Mutating a minibinder against a Frankia PPM-type phosphatase

The starting design was a 72-residue minibinder that laid two helices against a PPM-type phosphatase domain-containing protein from Frankia.

Target (possibly one domain of the protein): MTAGESAVPRPEGPLRTSAGILRLPKNAIDPIEDGAAASERTGRFAVADGASAGRDVHLWARALVHAYIRRPPPVQPTGTELRDWFHAVAQQWSATAPEAVGPSWLDDGPGAVTTAYATFLGLQLVRRPDGRTGWDAVAVGDCCLVRLGADAEITTFPLTGPEQFTDTPHLVPGSPAMIDGALRTGLRYLAGPLTAGDTLFLATDAVARWLLTLARDDPAGLRQVARTPRDELRAHLATQRGSGAVEKDDLTLLTLRVRAAPAGPSPA

Starting binder: RKYDYFDRDSFDFDFDDDDDFKDDLKELIQQFLFEFEDFKDFDGFNVEQFLRDFLVMLKIFLQDYEDDRRQR

Computed backbone of the complex, before any changes:
């Protein structure tokens, strides 16, 4: 980019995005605990990592991501607005899941209730007052956004390094009564820019830790990941998990690629 | 997706379109098709559980859509 093409004096042209989701389950037997959803039409993207295994509770992470796609929290939300949004999702889940799941719902728990838990990361594209498109991201726990800017700038959220991953991330409960207590802290929000040539990764914890390690130790490798087609990257991640370089867990990676839209000669 | 290429100005993003039941349903179905592509090559892939999970999510989607209609 030359000095004569600084983005400050001119609004950027229209942007085009494409999203892909890569999943690599840890085994074929256990239900998949991760959730991921993308809507290029509305500019909404989310991943979640289920914190418990089980036939019925594994769907909570999926419920979270689909609720985000269908109706996200307000842009630039307060902590109260985020909690209210999670409360509404948990309320809908509690009201609907027993009927939708059917006879197996909580069938092993006479009087004992297995509460579903998940981490969550949602990102939505937003038009700013200055006319540029940006993104808003919300998180609970250790699903991470990693943005690789066209200028090689790297943004990470909510964690900034692989050393910050713990066994006890903040979790969203699938119980409306527990939301206010569980989410009194641990809600995270960040806003940022969207520029042609950006790649945004939304990843569950095993992939997120791996990406943050690349961002710290091998940024050229992170750029290579951004160029790698989905099927080749899936095979690479399988190898990395098999060798132990990636944790043996469900792997979920949502990749958003940002390009300039082709210029049109005849605007109306 | 058939609208991957926008010719529109970036100022016209419609990130709050919530009236489009068919597009929301299509995106739910596409989500499950992508999951199928990821799971189908696993030895022992449980197609019955996959379909059951899809049906649960579909029921939840339909209930959420009905709730949204009542509030409009």
């Amino acid at each position: 980019m030359t000095a004569g093409e600084s983005a400050v004096p001119r609004p950027e042209g229209p942007l085009r995005t494409s999203a892909g989701i890569l999943r690599l389950p840890k085994n074929a037997i256990d239900p998949i605990e991760d959730g991921a959803a993308a809507s290029e039409r509305t500019g909404r993207f989310a991943v979640a990592d289920g914190a418990s295994a089980g036939r019925d509770v594994h769907l909570w992470a999926r419920a979270l991501v689909h609720a985000y796609i269908r109706r996200p929290p307000p842009v630039q939300p307060t902590g109260t607005e985020l909690r209210d949004w999670f409360h509404a999702v948990a309320q809908q889940w509690s009201a609907t899941a027993p009927e939708a799941v059917g006879p197996s719902w909580l069938d092993d728990g006479p009087g004992a209730v297995t509460t579903a838990y998940a981490t969550f990361l949602g990102l939505q594209l937003v038009r700013r007052p200055d006319g540029r498109t940006g993104w808003d991201a919300v998180a609970v726990g250790d699903c991470c956004l990693v943005r690789l800017g066209a200028d090689a700038e790297i943004t990470t959220f909510p964690l900034t390094g692989p050393e910050q991953f713990t066994d006890t991330p903040h979790l969203v409960p699938g119980s409306p009564a527990m939301i206010d207590g569980a989410l009194r802290t641990g809600l995270r929000y960040l806003a940022g820019p969207l520029t042609a040539g950006d790649t945004l990764f939304l990843a569950t914890d095993a992939v997120a830790r791996w990406l943050l390690t690349l961002a710290r130790d091998d940024p050229a490798g992170l750029r290579q990941v951004a160029r790698t087609p989905r099927d080749e990257l899936r095979a690479h991640l399988a190898t990395q998990r098999g060798s132990g370089a990636v944790e043996k867990d469900d792997l979920t990676l949502l990749t958003l690629r940002v390009r300039a839209a082709p210029a049109g000669p005849s605007p109306a | 997706r058939k609208y991957d290429y926008f010719d529109r100005d970036s100022f016209d993003f419609d990130f709050d379109d919530d009236d489009d039941f068919k597009d929301d349903l299509k995106e739910l179905i596409q989500q499950f098709l992508f999951e199928f592509e990821d799971f189908k090559d696993f030895d022992g892939f449980n197609v019955e559980q996959f379909l059951r999970d899809f049906l649960v999510m579909l029921k939840i989607f339909l209930q959420d859509y009905e709730d949204d209609r009542r509030q409009r």

Binder helix 1 presented acidic side chains to target R23, R41, R62 and R230. Helix 2 set V56, M57 and I60 against a largely nonpolar patch including target L59, A63, W93 and A100, and ended in aspartates near target R70 and R71. Every structure here, and every gain, loss or tie, was computed rather than measured.

1. E27Q/L28K changed neighbours in binder helix 1: E27 hydrogen-bonded to target S39 and salt-bridged to target R41, while L28 rested against target H66. If tested, this variant was expected to finish far behind the running best, still the starting design. No reliable pose emerged. Removing an acid and adding a lysine plausibly suited this arginine-rich surface badly.

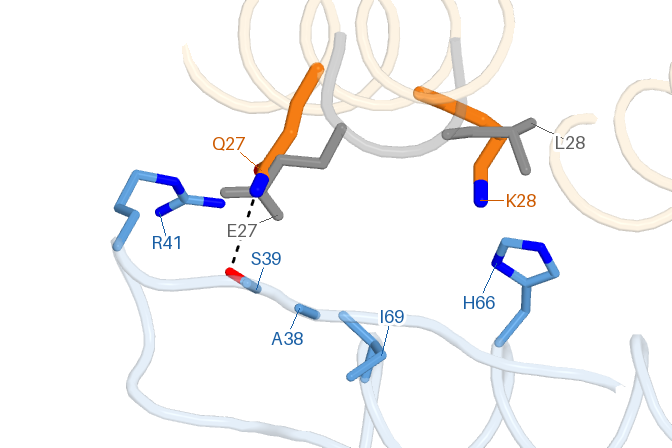
E27Q/L28K near target S39, R41 and H66, with old side chains gray, new ones orange and target residues blue. Here and below, any dashes link polar atoms that lie close in one sampled model; the text follows the consensus of the predictions, so the two can differ.

2. D68R replaced a helix 2 aspartate that salt-bridged to target R70 and R71. Following this mutation, the complex was predicted to be more stable, and it became the running best. The pose shifted, and R68 lay against target R71, close to the positive charges of both arginines. These contacts did not explain the gain.

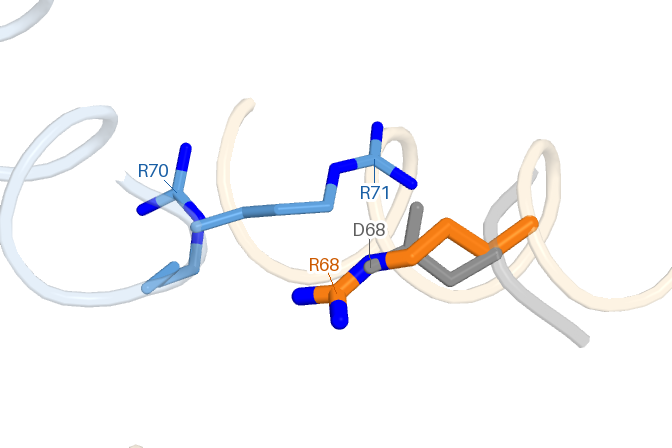
D68R beside target R70 and R71.

3. D38N/F45V altered helix 1's D38, which salt-bridged to target R23 and R230 and hydrogen-bonded to the target R234 backbone, and loop residue F45, which grazed target A28. Given these mutations, the model expected diminished binding. N38 hydrogen-bonded to target R230 and R234, V45 still only grazed, and binder E35 stopped packing against target R23. Losing the charge was a plausible cause, though F45V could have contributed.

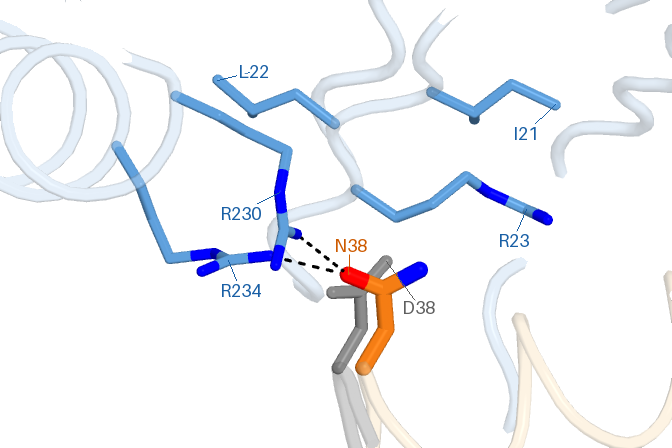
D38N with target R23, R230 and R234.

4. F34Y added a hydroxyl to a helix 1 residue with no lasting target contact. The mutant was predicted to bind about as avidly as the running best. Y34 also stayed clear of the target, which probably explained the tie.

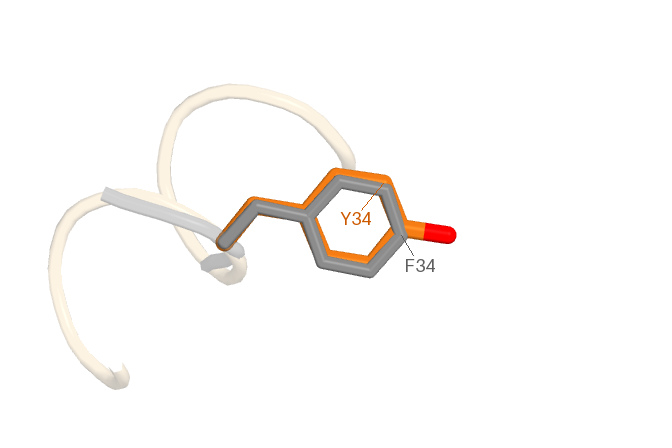
F34Y, with no target residue near enough to draw.

5. F39Y/F42K changed F39 in helix 1, which lay against target P25 and I32, and F42 in the loop, which touched target P25 and A28. In this model, the pair appeared to leave the binder no better or worse at binding. Y39 kept its contacts, K42 merely brushed target P25, and binder D38 traded its backbone hydrogen bond with target R234 for a salt bridge. The ring at 42 seemed dispensable.

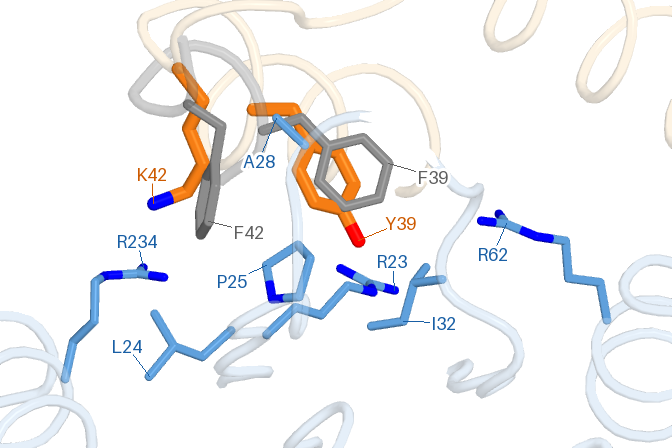
F39Y/F42K near target P25, A28 and I32.

6. E27D/Q63K shortened the acid facing target S39 and R41 and replaced a helix 2 glutamine resting on target T96. Predicted binding resembled that of the running best. In a shifted pose, D27 kept the hydrogen bond and salt bridge with less packing, and K63 still met target T96. Charge apparently mattered more than length at 27.

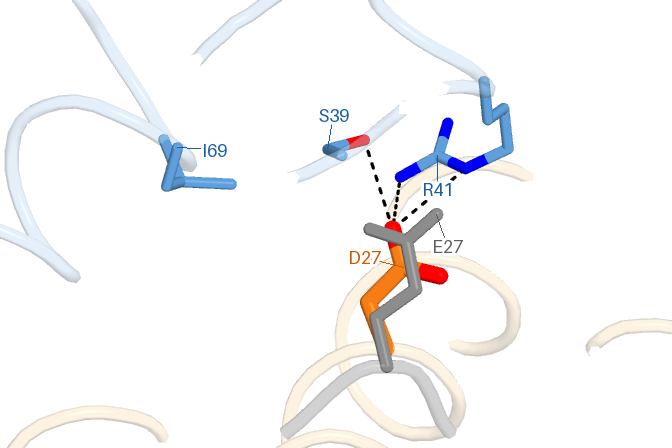
E27D beside target S39, R41 and I69.

7. E35Q/D43I/Q63L changed E35, which packed against target R23 and salt-bridged to target R62; loop residue D43, which skimmed target A28; and Q63, on target T96. If tested, the variant was expected to come out behind the running best. Q35 lost the salt bridge, and binder I60 left target T96, while I43 and L63 kept their predecessors' contacts. Binder D38 and D53 gained salt bridges to target R234 and R62 respectively, apparently without compensating. No single mutation could be blamed.

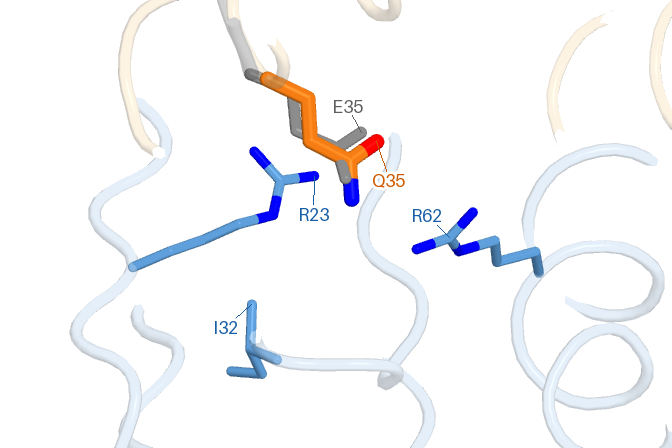
E35Q with target R23, I32 and R62.

8. E27L/D64W replaced the acid paired with target R41 and a helix 2 acid paired with target R70 and R71. The modelled complex was less stable afterwards. L27 packed against target S39 and I69, W64 against target R70, R71 and Q92, and binder D24 switched its salt bridge from target R41 to R71. Nonpolar contact seemed a poor substitute for charge pairing.

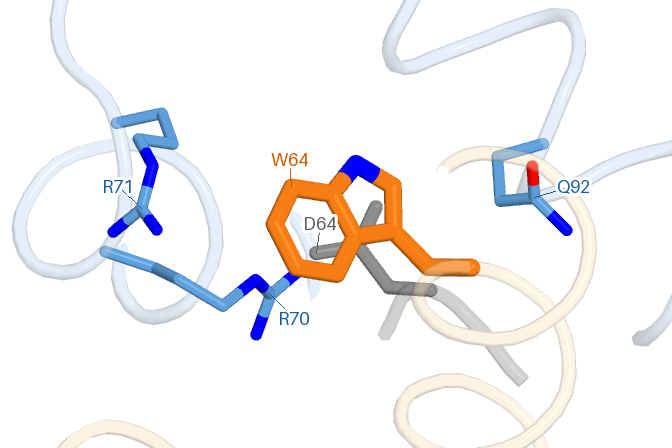
D64W with target R70, R71 and Q92.

9. D38S/D64N neutralized the aspartates that paired with target R23 and R230 and with target R70 and R71, respectively. Given this pair, the model expected weaker binding. The pose moved, leaving S38 just reaching target R234 and N64 against target Q92. The missing salt bridges probably mattered, although their separate costs were unknown.

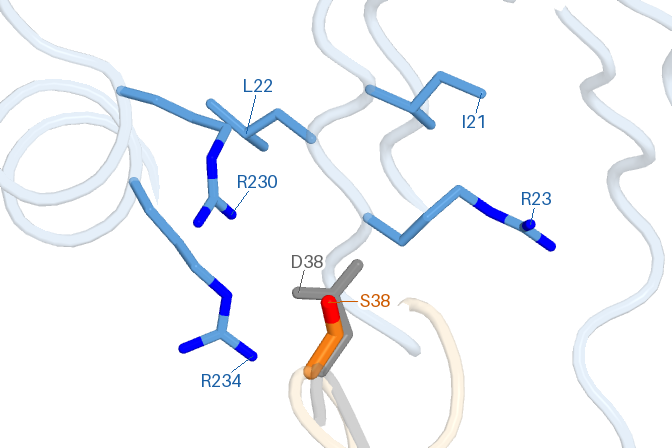
D38S near target R23, R230 and R234.

10. R68Q removed the binder's positive charge beside target R70 and R71. This mutant was expected to bind much as the running best did. Q68 still leaned on target R71. The earlier gain therefore probably came from losing aspartate, or from a longer side chain, rather than from positive charge.

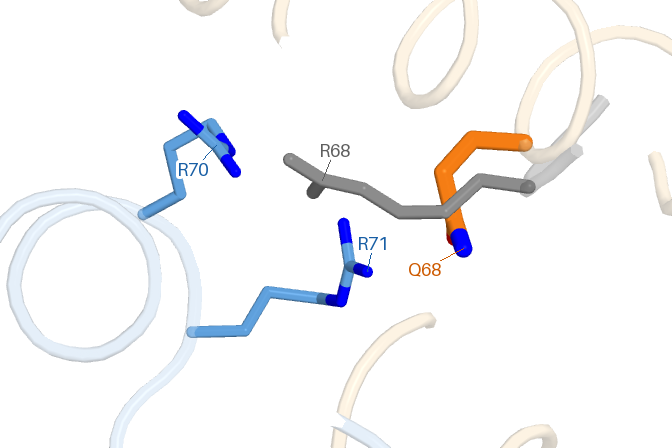
R68Q beside target R70 and R71.

11. D67S changed a helix 2 aspartate that lightly touched target Q92. In this model, it left the binder about equally good at binding. The pose shifted, S67 made no consistent contact, and binder Q63 gained a hydrogen bond to target T96. This peripheral acid seemed to contribute little.

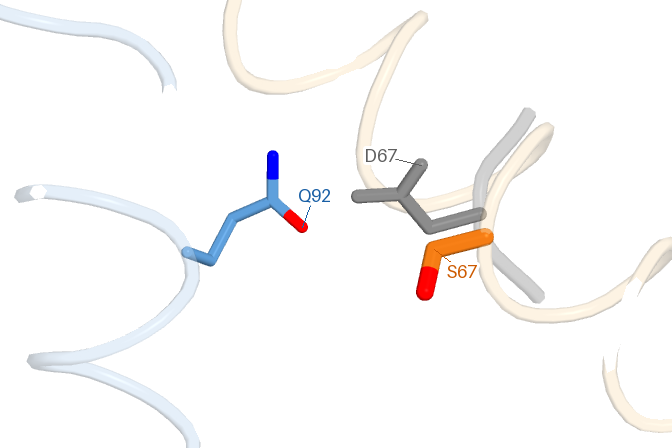
D67S near target Q92.

12. E27Q, this time alone, swapped the carboxylate engaging target S39 and R41 for an amide. Computed binding trailed that of the running best. Q27 only skimmed target S39 and I69, and binder Q31 lost its packing against target A37. Since aspartate had been tolerated and glutamine is close to glutamate in size, the negative charge was the likely requirement.

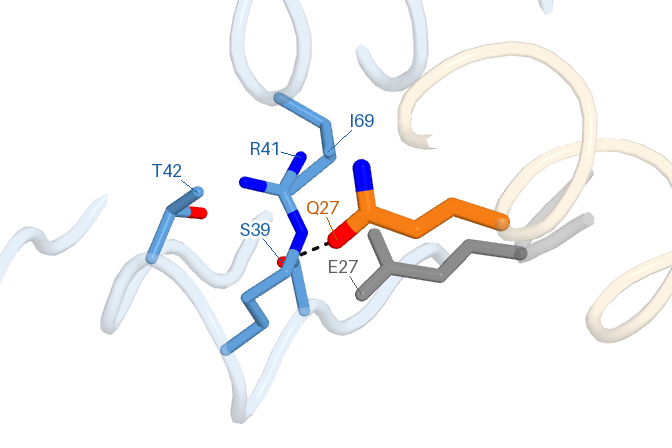
E27Q with target S39, R41 and I69.

13. F42M replaced the binder loop's ring on target P25 and A28 with a flexible nonpolar chain. If tested, it was expected to come out roughly level with the running best. M42 kept those contacts, though binder D38 lost its hydrogen bond to the target R234 backbone. Position 42 again looked permissive.

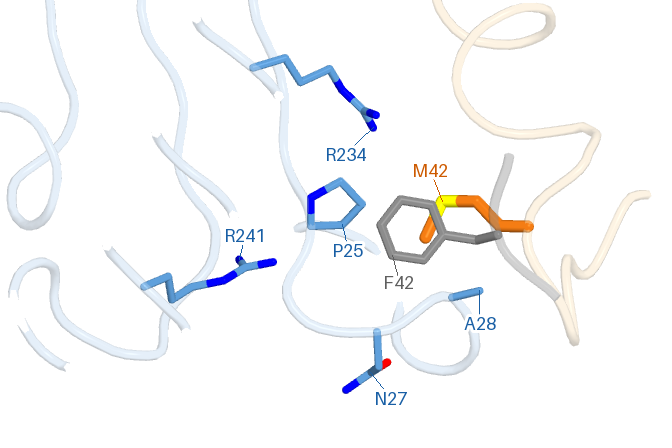
F42M beside target P25 and A28.

14. F61E put an acid where a helix 2 phenylalanine lay against target R70. Following the swap, the complex was predicted to be less stable. The pose shifted, and E61 both packed against and salt-bridged to target R70. The ring may have offered better packing, or supported the binder's fold, in a way that charge could not replace.

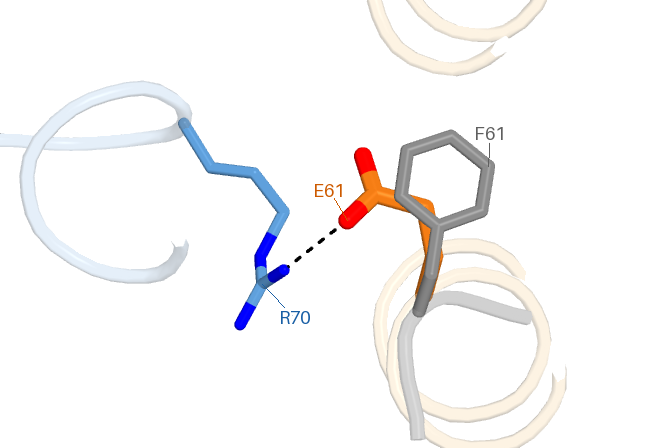
F61E against target R70.

15. D38E/D53T lengthened the acid paired with target R23 and R230 and replaced helix 2's D53, which hydrogen-bonded to target H58 and packed against target H58 and L59. Given both mutations, the model expected improved binding, making this the running best. In a shifted pose, E38 salt-bridged to target R230 and R234, while T53 kept the hydrogen bond and packed against target L59 and R62. Binder Q31, M57 and R68 also gained contacts. Longer reach at 38 or threonine's methyl group could have helped, but neither was isolated.

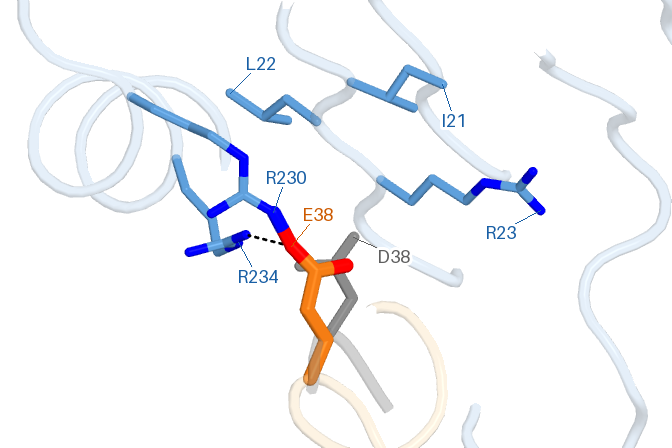
D38E with target R23, R230 and R234.

16. D4W/Q31N/F42E changed D4, a loop residue without steady target contact; Q31 in helix 1, which hydrogen-bonded to the target A36 backbone and packed against target A37; and F42, on target P25. The mutant was predicted to bind more avidly and became the running best. The pose shifted, with N31 hydrogen-bonding to the target A38 backbone and packing against target A37 and H66. Binder F32 reached target H66, and binder E35 and E38 regained contact with target R23. Neither W4 nor E42 held a contact, so a better-seated helix 1 was a plausible reason, though credit belonged to the whole set.

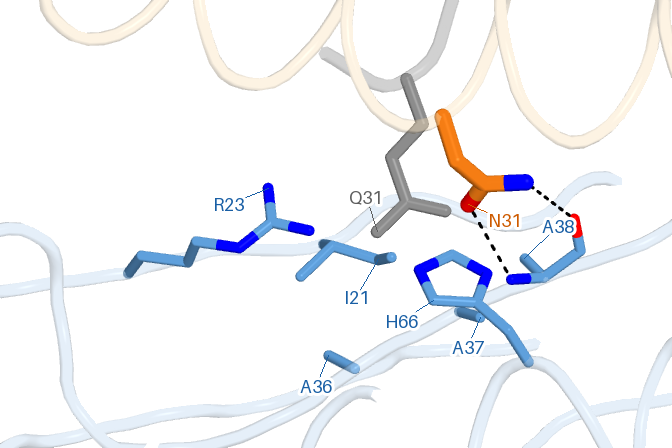
Q31N with target A36, A37, A38 and H66.

17. F32Y added a hydroxyl to the helix 1 ring resting on target H66. In this model, it appeared to make the binder worse at binding. Y32 kept that contact and hydrogen-bonded to target R62 as the pose shifted. Accommodating the hydroxyl may have cost more than the bond returned.

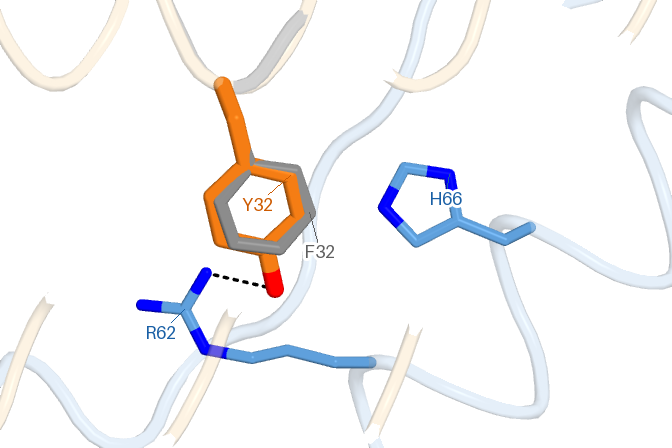
F32Y with target R62 and H66.

18. F45Q replaced a binder loop phenylalanine that by then had no steady target contact. Predicted binding fell short of the running best's. Q45 made no steady contact either, but the pose shifted: binder F32 left target H66 and binder F39 left target R23 and P25, while binder N46 hydrogen-bonded to the target I29 backbone. F45 may have braced the binder internally, which would also fit the loss with D38N/F45V.

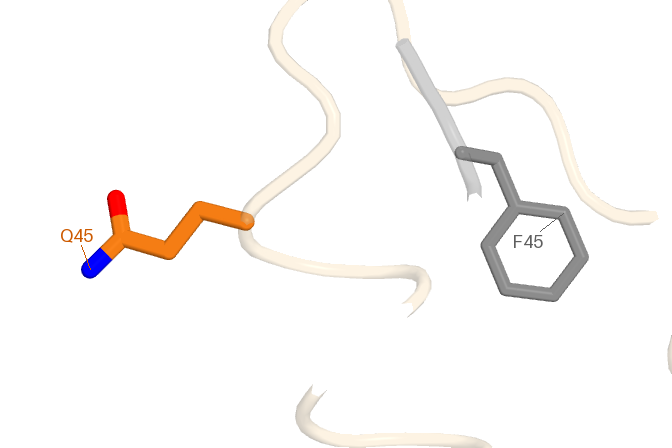
F45Q, with the old binder laid onto the new pose and no target residue near enough to draw.

The overall best was variant 16, carrying D4W/Q31N/D38E/F42E/D53T/D68R. It had a confidently modelled interface and was predicted to bind far better than the starting design.

Final binder: RKYWYFDRDSFDFDFDDDDDFKDDLKELIQNFLFEFEEFKDEDGFNVEQFLRTFLVMLKIFLQDYEDRRRQR

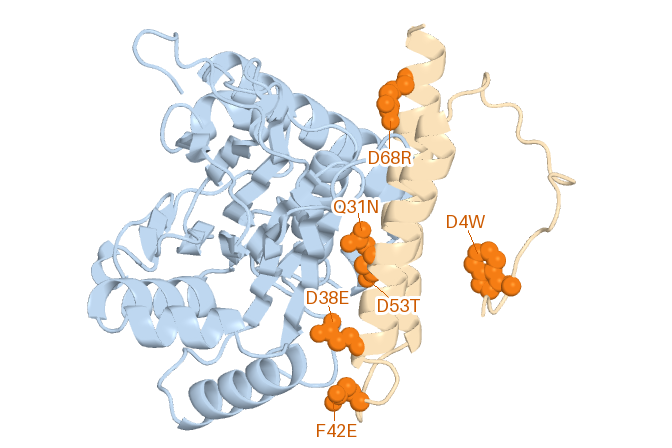
The whole final complex, with the target pale blue, the binder pale orange and side chains that differ from the start as orange spheres.

The predictions favored binder acids at specific target arginines: most clearly at 27, facing R41, and, on evidence from combined mutations, at 35 facing R62, 38 facing R23, R230 and R234, and 64 facing R70 and R71. Binder V56, M57 and I60 covered the nonpolar patch, though they were never varied. The best design also had N31 bonding to the target backbone, T53 beside target H58, and L28 and F32 on target H66.

Binder positions 34, 42 and 67 tolerated the substitutions tried, and 68 did well with arginine or glutamine. The predictions argued against neutralizing the key acids, adding a hydroxyl to F32, or making F45 or F61 polar. They also disfavored placing an acid beside every target arginine, since those at binder positions 61 and 68 formed salt bridges yet fared worse than the alternatives.